Target, a HAD hydrolase (family IA, variant 1) from Eubacterium, possibly just one domain of it: MKESIKKVQNVGIIFDMDGTLWDSTENITKAWNEVLVKYGYENLKLTVEQVSKEMGKLMRDIADSLFNGIPENIRYEIFEECLSYENEYLLKNGANVYDGVEDVFKELNKKYNVFIVSNCQEGYLRTFLEYYDFNKYVLDYEEAGRTGMPKDENIRLVIKRNHLDKAFYVGDTLGDMESTDKAGIPFIHAAYGFGTVPADRMKINNIKELPEFIDDLLSKDTDN

Starting design, a 64-residue minibinder: QERLFFFELSEEEKDFFKKFFEEKKKKAKNKEELFSLFNAFKSEFEDPELGNKLLRYFWRKLFQ

The predicted pose of the binder on its target:
């Protein structure tokens, strides 16, 4: 009689990449400047501050903002080379993973499934996962550059193809918040990252807070 | 395409997961029970790598 299989909720924690899990801006800046020098644009070399301000924007908007000094007919070709070389550079050199990310991945995996969804170019998330050997913690991931879809649709895609019963998105920018609202799931602000959001949103000030934060949210949901 | 690295399983892992799948299939009444069963068994593995490999194998097998 009591041999029926007990249902267990499939809860997904979906992360943004830049500003949430790592800060890649120093190494991205180095990689892009090497490409700029290759094409004779030493006078247009970028600072980390300039690159940081563009993080999270659509790739064409970044090119128009930072590569304004390059003729339009070759601007996007050079920027595409920057993105391709960036993937090679990060795969070789890594970046600045925030303290505690691996331990948080391990702890979350005990109860939940971990994902990454980012507005990055195809191949970008692979650099992180391979360099740090973190593919073992991340069940699935998606990139705007692979799908051609906006972040809210990629969030929904990951939810659907992984059969998530509940999901949370952890991101650091206003754009992350807006995409998450559009996807119809709760947003948790990584306040230690690049961006700001309205103060009434759920937030963490350190990635290490996240496992207990999620546990607490889920216990409150069951009280209703 | 290039997402296939999620399915980098050794032959020993494939054999284990196949036997595990067939054993649990006998207990489940439908796909939803099977998903719940596999997700629950992820938490039984001390190693999150093995648990996630299990889920990737079964997601692929059930949907692809």
């Amino acid at each position: 009689m009591k041999e029926s299989i007990k249902k267990v909720q499939n809860v997904g924690i979906i992360f943004d990449m830049d500003g949430t899990l790592w800060d890649s801006t120093e190494n991205i800046t180095k990689a892009w400047n090497e490409v700029l020098v290759k094409y004779g644009y030493e006078n247009l070399k970028l600072t980390v501050e300039q690159v940081s301000k563009e993080m999270g924007k659509l790739m064409r908007d970044i090119a128009d903002s930072l590569f304004n000094g390059i003729p339009e007919n070759i601007r996007y070709e050079i920027f595409e080379e920057c993105l391709s070389y960036e993937n090679e550079y990060l795969l070789k050199n890594g970046a600045n993973v925030y303290d505690g990310v691996e331990d948080v991945f391990k702890e979350l995996n005990k109860k939940y499934n971990v994902f990454i969804v980012s507005n990055c170019q195809e191949g970008y998330l692979r650099t992180f996962l391979e360099y740090y050997d973190f593919n073992k913690y991340v069940l699935d991931y998606e990139e705007a550059g692979r799908t051609g879809m906006p972040k809210d649709e990629n969030i929904r895609l990951v939810i659907k193809r992984n059969h998530l019963d509940k999901a949370f998105y952890v991101g650091d920018t206003l754009g992350d918040m807006e995409s998450t609202d559009k996807a119809g799931i709760p947003f948790i602000h990584a306040a230690y990252g690049f961006g700001t959001v309205p103060a009434d949103r759920m937030k963490i000030n350190n990635i290490k807070e996240l496992p207990e934060f999620i546990d607490d949210l889920l216990s409150k949901d069951t009280d209703n | 395409q290039e997402r296939l690295f999620f399915f980098e399983l050794s032959e020993e892992e494939k054999d284990f997961f196949k036997k595990f799948f067939e054993e649990k299939k006998k207990k489940a009444k439908n796909k939803e029970e099977l998903f719940s069963l596999f997700n629950a068994f992820k938490s039984e593995f001390e190693d999150p790598e093995l648990g996630n490999k299990l889920l990737r194998y079964f997601w692929r097998k059930l949907f692809q």

The site centers on the target stretch from N135 to Y141, which runs from a helix through a loop into a strand. Around it lie a lysine-rich helix (K106, N109, K110, K111) leading into Y112 and N113, the N-terminal residues up to N10, and a patch formed by R161, N162 and H163. The starting binder meets this surface mainly with its N-terminal loop and its second and third helices. All the complexes here are computer models, so both structures and binding outcomes are predictions rather than measurements.

The first candidate carries F63Y and is a poorer predicted binder than the starting design. The binder's F63, near the end of helix 3, rests against the target's H163. Tyrosine adds only a hydroxyl, yet the model no longer places the binder reliably. The spot may suit a plain hydrophobic ring, though there are no new contacts to check that against. The starting design remains the current lead.

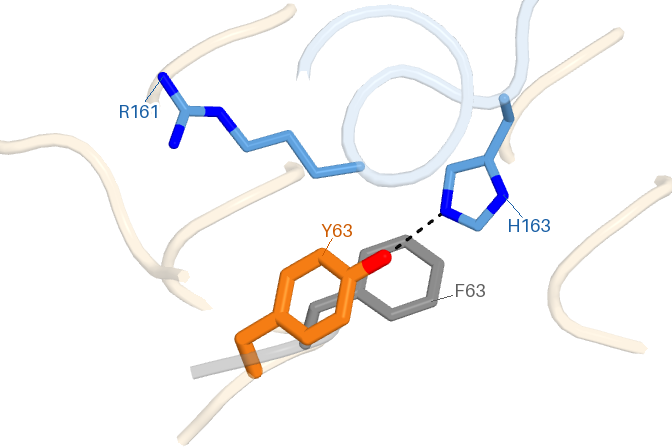
F63Y near target residues R161 and H163, with the old side chain in gray, the new one in orange and the target's residues in blue. Dashes in these pictures mark polar contacts in a single prediction; the discussion ignores those that don't recur across predictions.

With Q1R, predicted affinity is lower. The binder's Q1 only grazes the target's E122. An arginine might be expected to pair with that acid, but no dependable pose emerges, and so faint an original contact does not explain the loss. Q1 stays.

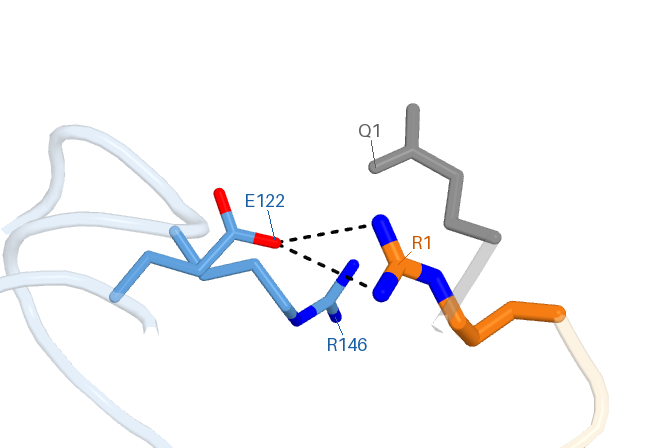
Q1R, shown with target residues E122 and R146.

Combining R3Y, F6I, N39S and K42Y also weakens the modelled interaction. In the binder's opening loop, R3 forms a salt bridge with the target's E142 and hydrogen bonds to the backbone of Y141, while F6 has no lasting contact. On helix 2, N39 hydrogen bonds to the target's N113, and K42 to N109, N113 and the Y112 backbone. Tyrosine cannot reproduce the charge or flexibility of R3 or K42, and serine is shorter than asparagine. The pose becomes uncertain, no single change can be blamed, and all are dropped.

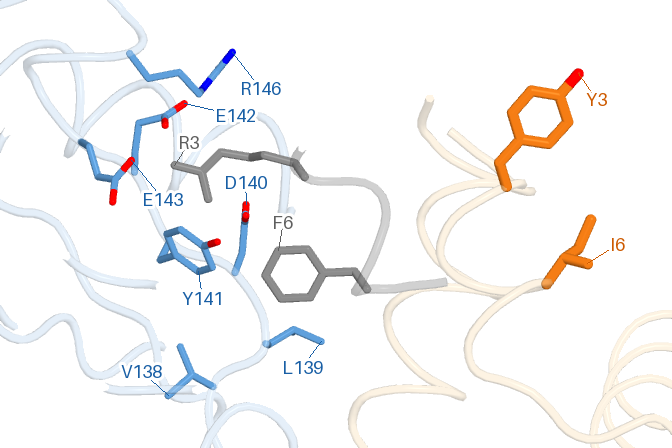
R3Y and F6I, with the variant laid onto the earlier pose beside target residues V138 to E143 and R146.

The candidate with F5Y, K27Y, P48I and R56Q ranks higher. The binder's Y5 keeps the old packing against the target's Y141, adds a hydrogen bond and packing with N135, and bonds to D140 through its own backbone. On helix 3, I48 covers the target's N109 and Y137 as proline did, and also reaches K106. Q56 gives up arginine's hydrogen bonds to the target backbone at N135 and V138 for one at L139. Position 27, on helix 1, only brushes the target's I5 either way. The binder's R3 also moves away from the like-charged target residue R161. Wider packing and less repulsion are plausible reasons, but the credit cannot be divided. All four changes enter the current lead.

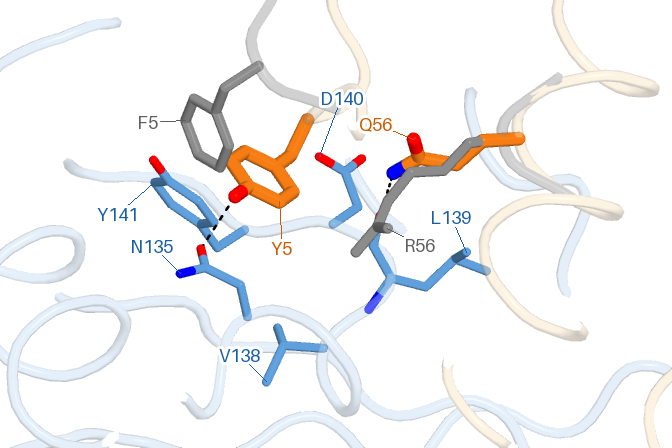
F5Y and R56Q, with the old binder laid onto the new pose beside target residues N135 and V138 to Y141.

I48Y makes a much poorer predicted binder. The binder's I48 sits against the target's K106, N109 and Y137, and with tyrosine there the model finds no convincing placement. The likely reading is that this space accepts a compact aliphatic side chain but not a long, rigid ring. I48 is kept.

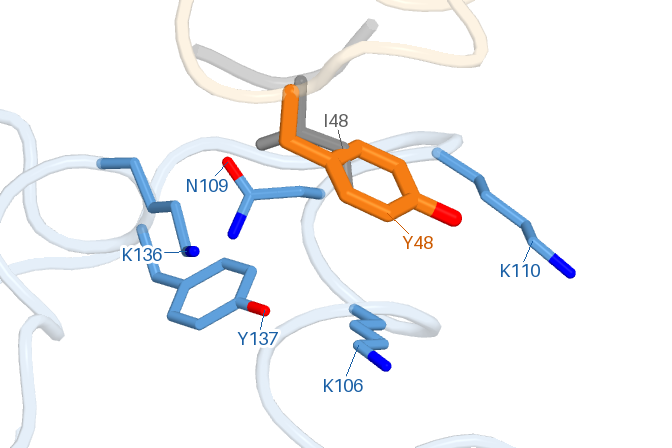
I48Y among target residues K106, N109, K110, K136 and Y137.

Together, L4V, Y27W, E49N and N52H are expected to hurt badly. In the current lead, the binder's L4 lies against the target's D140, Y27 grazes I5, and E49 rests on K136. The binder's N52, on helix 3, ties the target's N109 to the K136 backbone through hydrogen bonds while touching L139. A bulkier histidine may not fit that bridge, and E49N removes a negative charge beside a lysine. With no reliable pose these remain guesses, and the set is discarded.

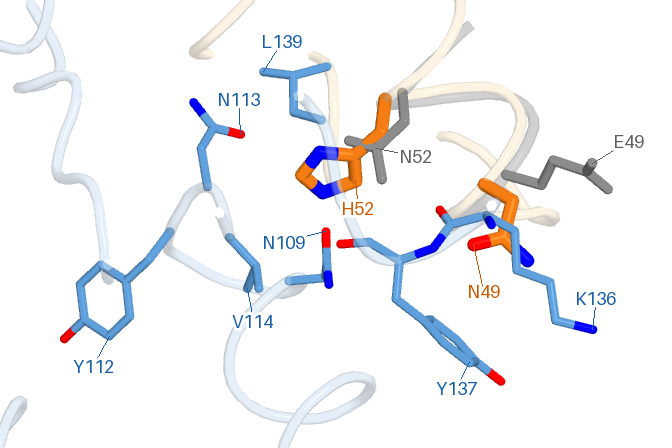
N52H and E49N, with the variant laid onto the earlier pose near target residues N109, N113, K136, Y137 and L139.

Predicted affinity falls sharply with R3Q, Y27A, K29W and N52T. The binder's T52 still bonds to the target's K136 backbone but loses N109 and L139, perhaps because threonine is too short to span them. Q3 loses a backbone hydrogen bond to the target's R161, and A27 leaves I5. The whole binder shifts, and its N39 lets go of the target's N113. New contacts appear, including binder W29 against target K2 and a salt bridge from binder R60 to target D140, but they evidently do not compensate. The current lead is unchanged.

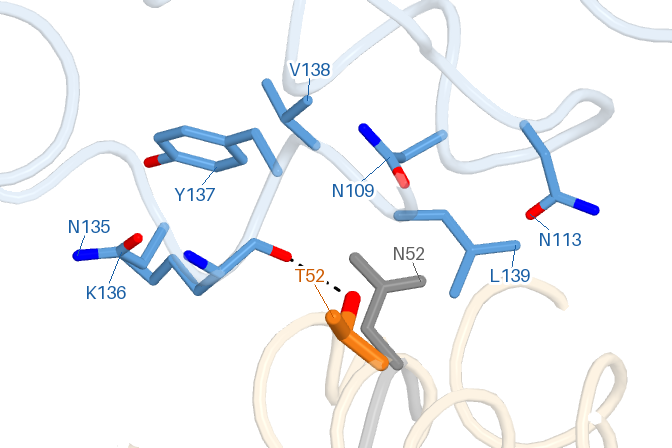
N52T beside target residues N109, N113 and N135 to L139.

With F6H alone, the modelled interaction gets stronger. Phenylalanine at this binder loop position had no steady partner, whereas histidine lies against the target's N135 and Y141 and hydrogen bonds to the V138 backbone. A ring that can both pack and hydrogen bond seems well suited to exposed backbone beside a tyrosine. The binder's F7 and R3 also settle onto the target's L139 and D140, respectively, although binder A40 loses target V8 and binder Q56 loses its hydrogen bond. H6 joins the current lead.

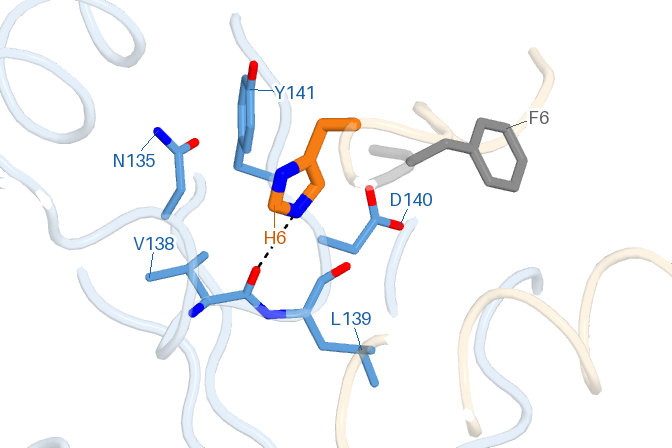
F6H against target residues N135 and V138 to Y141.

The pair K24T and N39V leaves predicted affinity about where it was. Binder position 24 stays off the interface with either side chain. V39 still packs against the target's N10 but cannot hydrogen bond to N113, which suggests that this bond is dispensable. Meanwhile the binder's R3 trades hydrogen bonds with the target's L139 and N162 for contacts with Y141 and E142. Neither change is carried forward from this candidate.

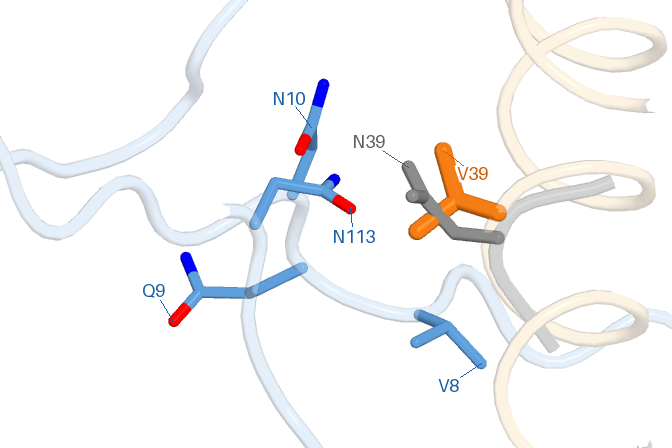
N39V with target residues V8, Q9, N10 and N113.

A candidate bearing H6D, F7V, K24E and I48V ranks far lower. The binder's D6 makes none of histidine's contacts, and V7 loses phenylalanine's hold on the target's N135, K136 and L139. V48 retains the target's N109 and Y137 but no longer reaches K106, and position 24 still touches nothing. Shrinking these side chains probably strips away too much packing, though their shares are unknown. The current lead stands.

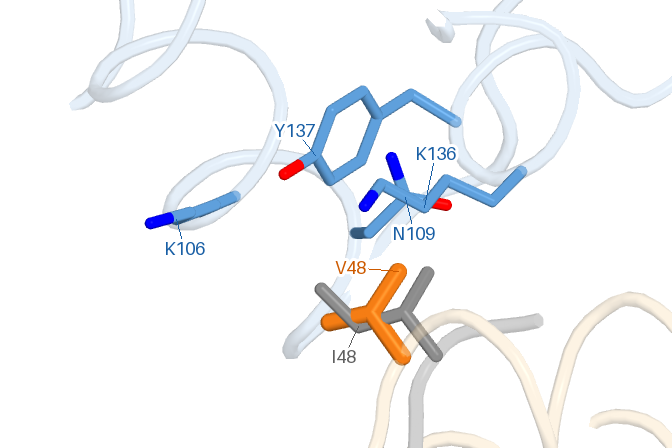
I48V near target residues K106, N109, K136 and Y137.

S43I gives a better predicted binder. Serine on the binder's helix 2 scarcely reaches the target's K110, while isoleucine packs against K111. Lysine has a long hydrocarbon stem beneath its charge, which probably offers isoleucine a useful surface. The binder's A40 also regains the target's V8, and its K42 exchanges packing on N109 for a hydrogen bond to that residue's backbone. I43 goes into the current lead.

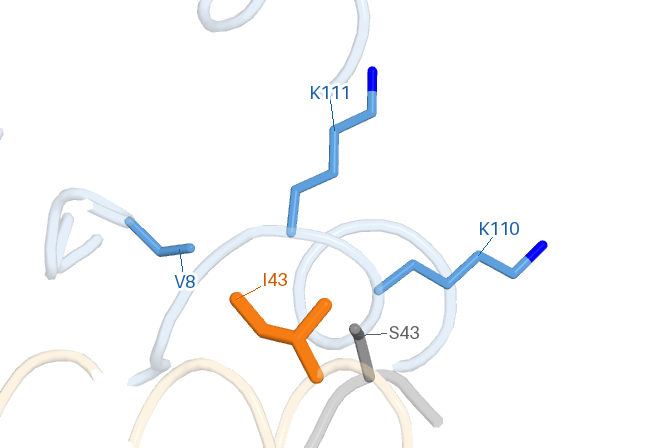
S43I alongside target residues V8, K110 and K111.

F35L paired with N39V is expected to help. Both sit on the binder's helix 2. L35 packs against the target's H163 as phenylalanine did, and V39 keeps N10 while giving up hydrogen bonds to N113 and the Q9 backbone. The contacts offer no clear reason for the gain. N39V made no difference in its earlier pairing, which hints at F35L, but the background has changed and neither is tested alone. Both are adopted.

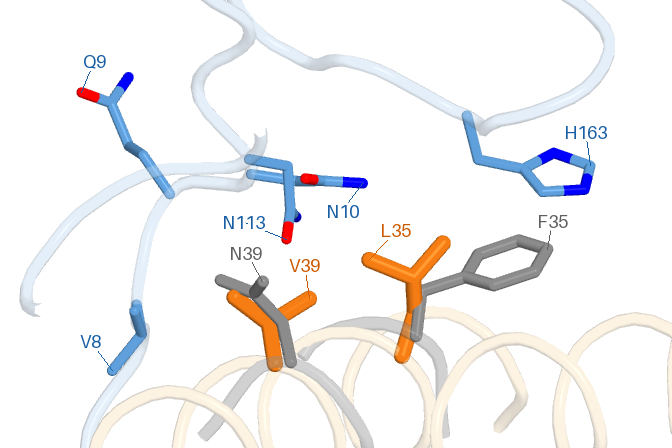
N39V and F35L with target residues V8, Q9, N10, N113 and H163.

After R3K, the candidate ranks about level with the current lead. The binder's R3 now lies against the target's R161, a contact between like charges, and lysine has no steady partner at all. Lost packing and relieved repulsion may cancel out. The binder's N52 also drops its hydrogen bond to the target's N109 without an evident net cost. R3 is retained.

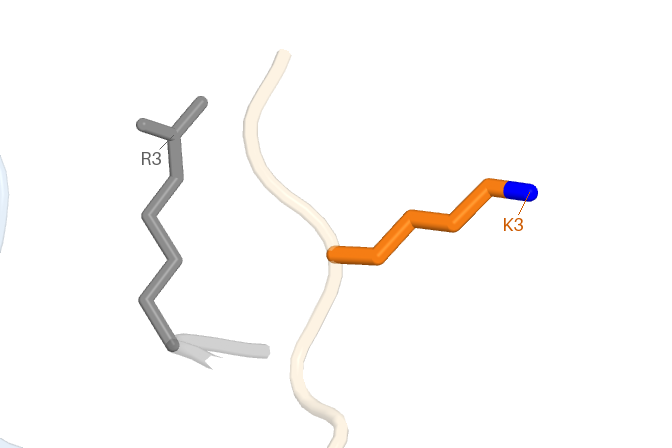
R3K, with the old binder laid onto the new pose and no target residue close enough to draw.

The modelled interaction is far weaker with E32Q, L35R, A40F and K42L, all on the binder's helix 2. E32 has no stable contact to lose. L35R puts a charge where leucine meets the target's H163, and A40F adds bulk where alanine fits against V8. K42L removes the amine that bonds to the target's N109, Y112 and N113. Any of these could explain why the binder no longer finds a clear pose, and none is kept.

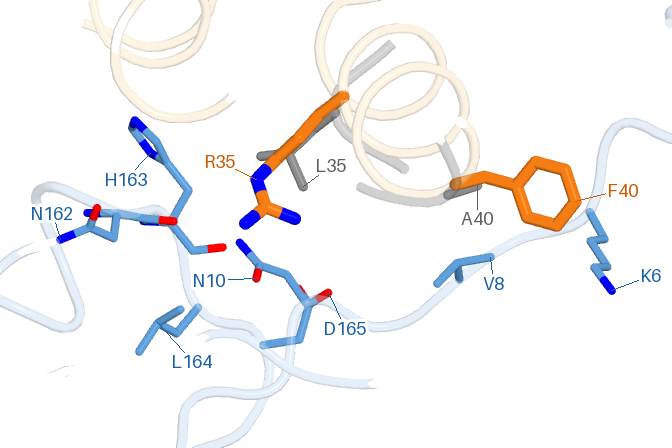
L35R and A40F, with the variant laid onto the earlier pose near target residues V8, N10, N162 and H163.

S10P yields a poorer predicted binder. Neither serine nor proline at this binder loop position holds on to the target, and the binder's Q56 actually regains a hydrogen bond to the target's L139 backbone. The contacts do not account for the result, although proline may restrict the loop that presents the binder's H6 and F7. S10 stays.

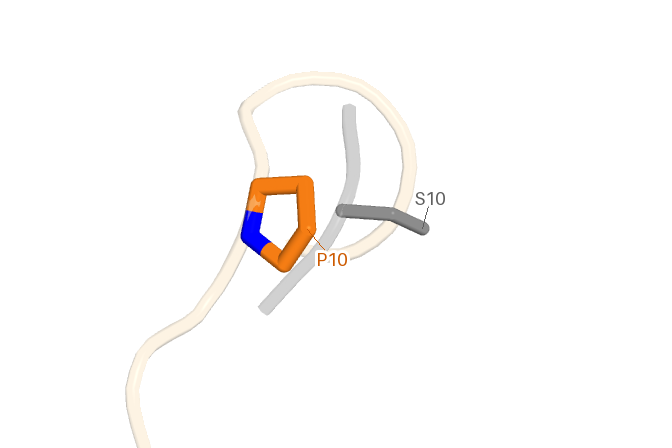
S10P, with no target residue close enough to draw.

The best design overall is the one reached with F35L and N39V, which also carries F5Y, F6H, K27Y, S43I, P48I and R56Q. It is a far better predicted binder than the start, and its interface is modelled with confidence.

Final sequence: QERLYHFELSEEEKDFFKKFFEEKKKYAKNKEELLSLFVAFKIEFEDIELGNKLLQYFWRKLFQ

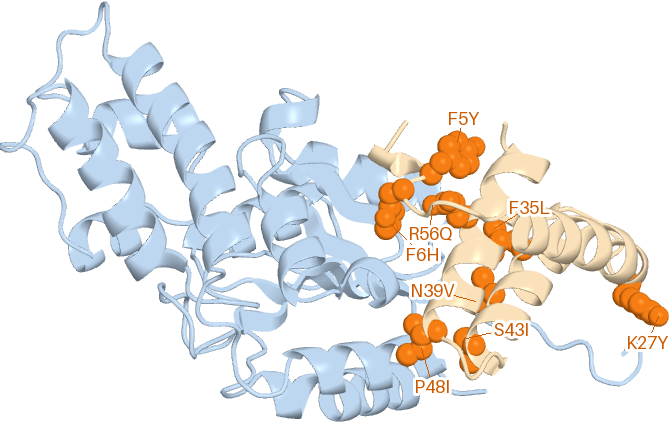
The whole final complex, with the target in pale blue, the binder in pale orange and side chains that differ from the start as orange spheres.

For this target, the predictions favor well-placed hydrogen bonds to exposed backbone, surrounded by moderately sized hydrophobic side chains. The best-supported choices come from single changes. Binder position 6 favors histidine, which ends up bonding to the target backbone at V138 and L139 while packing on Y141. Position 43 favors isoleucine against the target's K110 and K111, position 48 isoleucine over tyrosine against K106, N109 and Y137, and position 63 phenylalanine over tyrosine against H163.

The models also support keeping the binder's K42 and N52 as hydrogen-bonding partners around the target's N109, and F7 as a ring over N135, K136 and L139, although these were changed only in groups. Leucine at 35, valine at 39 and a small alanine at 40 suit the target's H163, N10 and V8, respectively. The binder's S36, E49, L55 and W59 complete the interface, while position 3 accepts arginine or lysine. The predictions argue against a bulky ring at 48, arginine at 1, proline at 10, and combinations that shrink the rings at 6 and 7 or replace K42 or N52.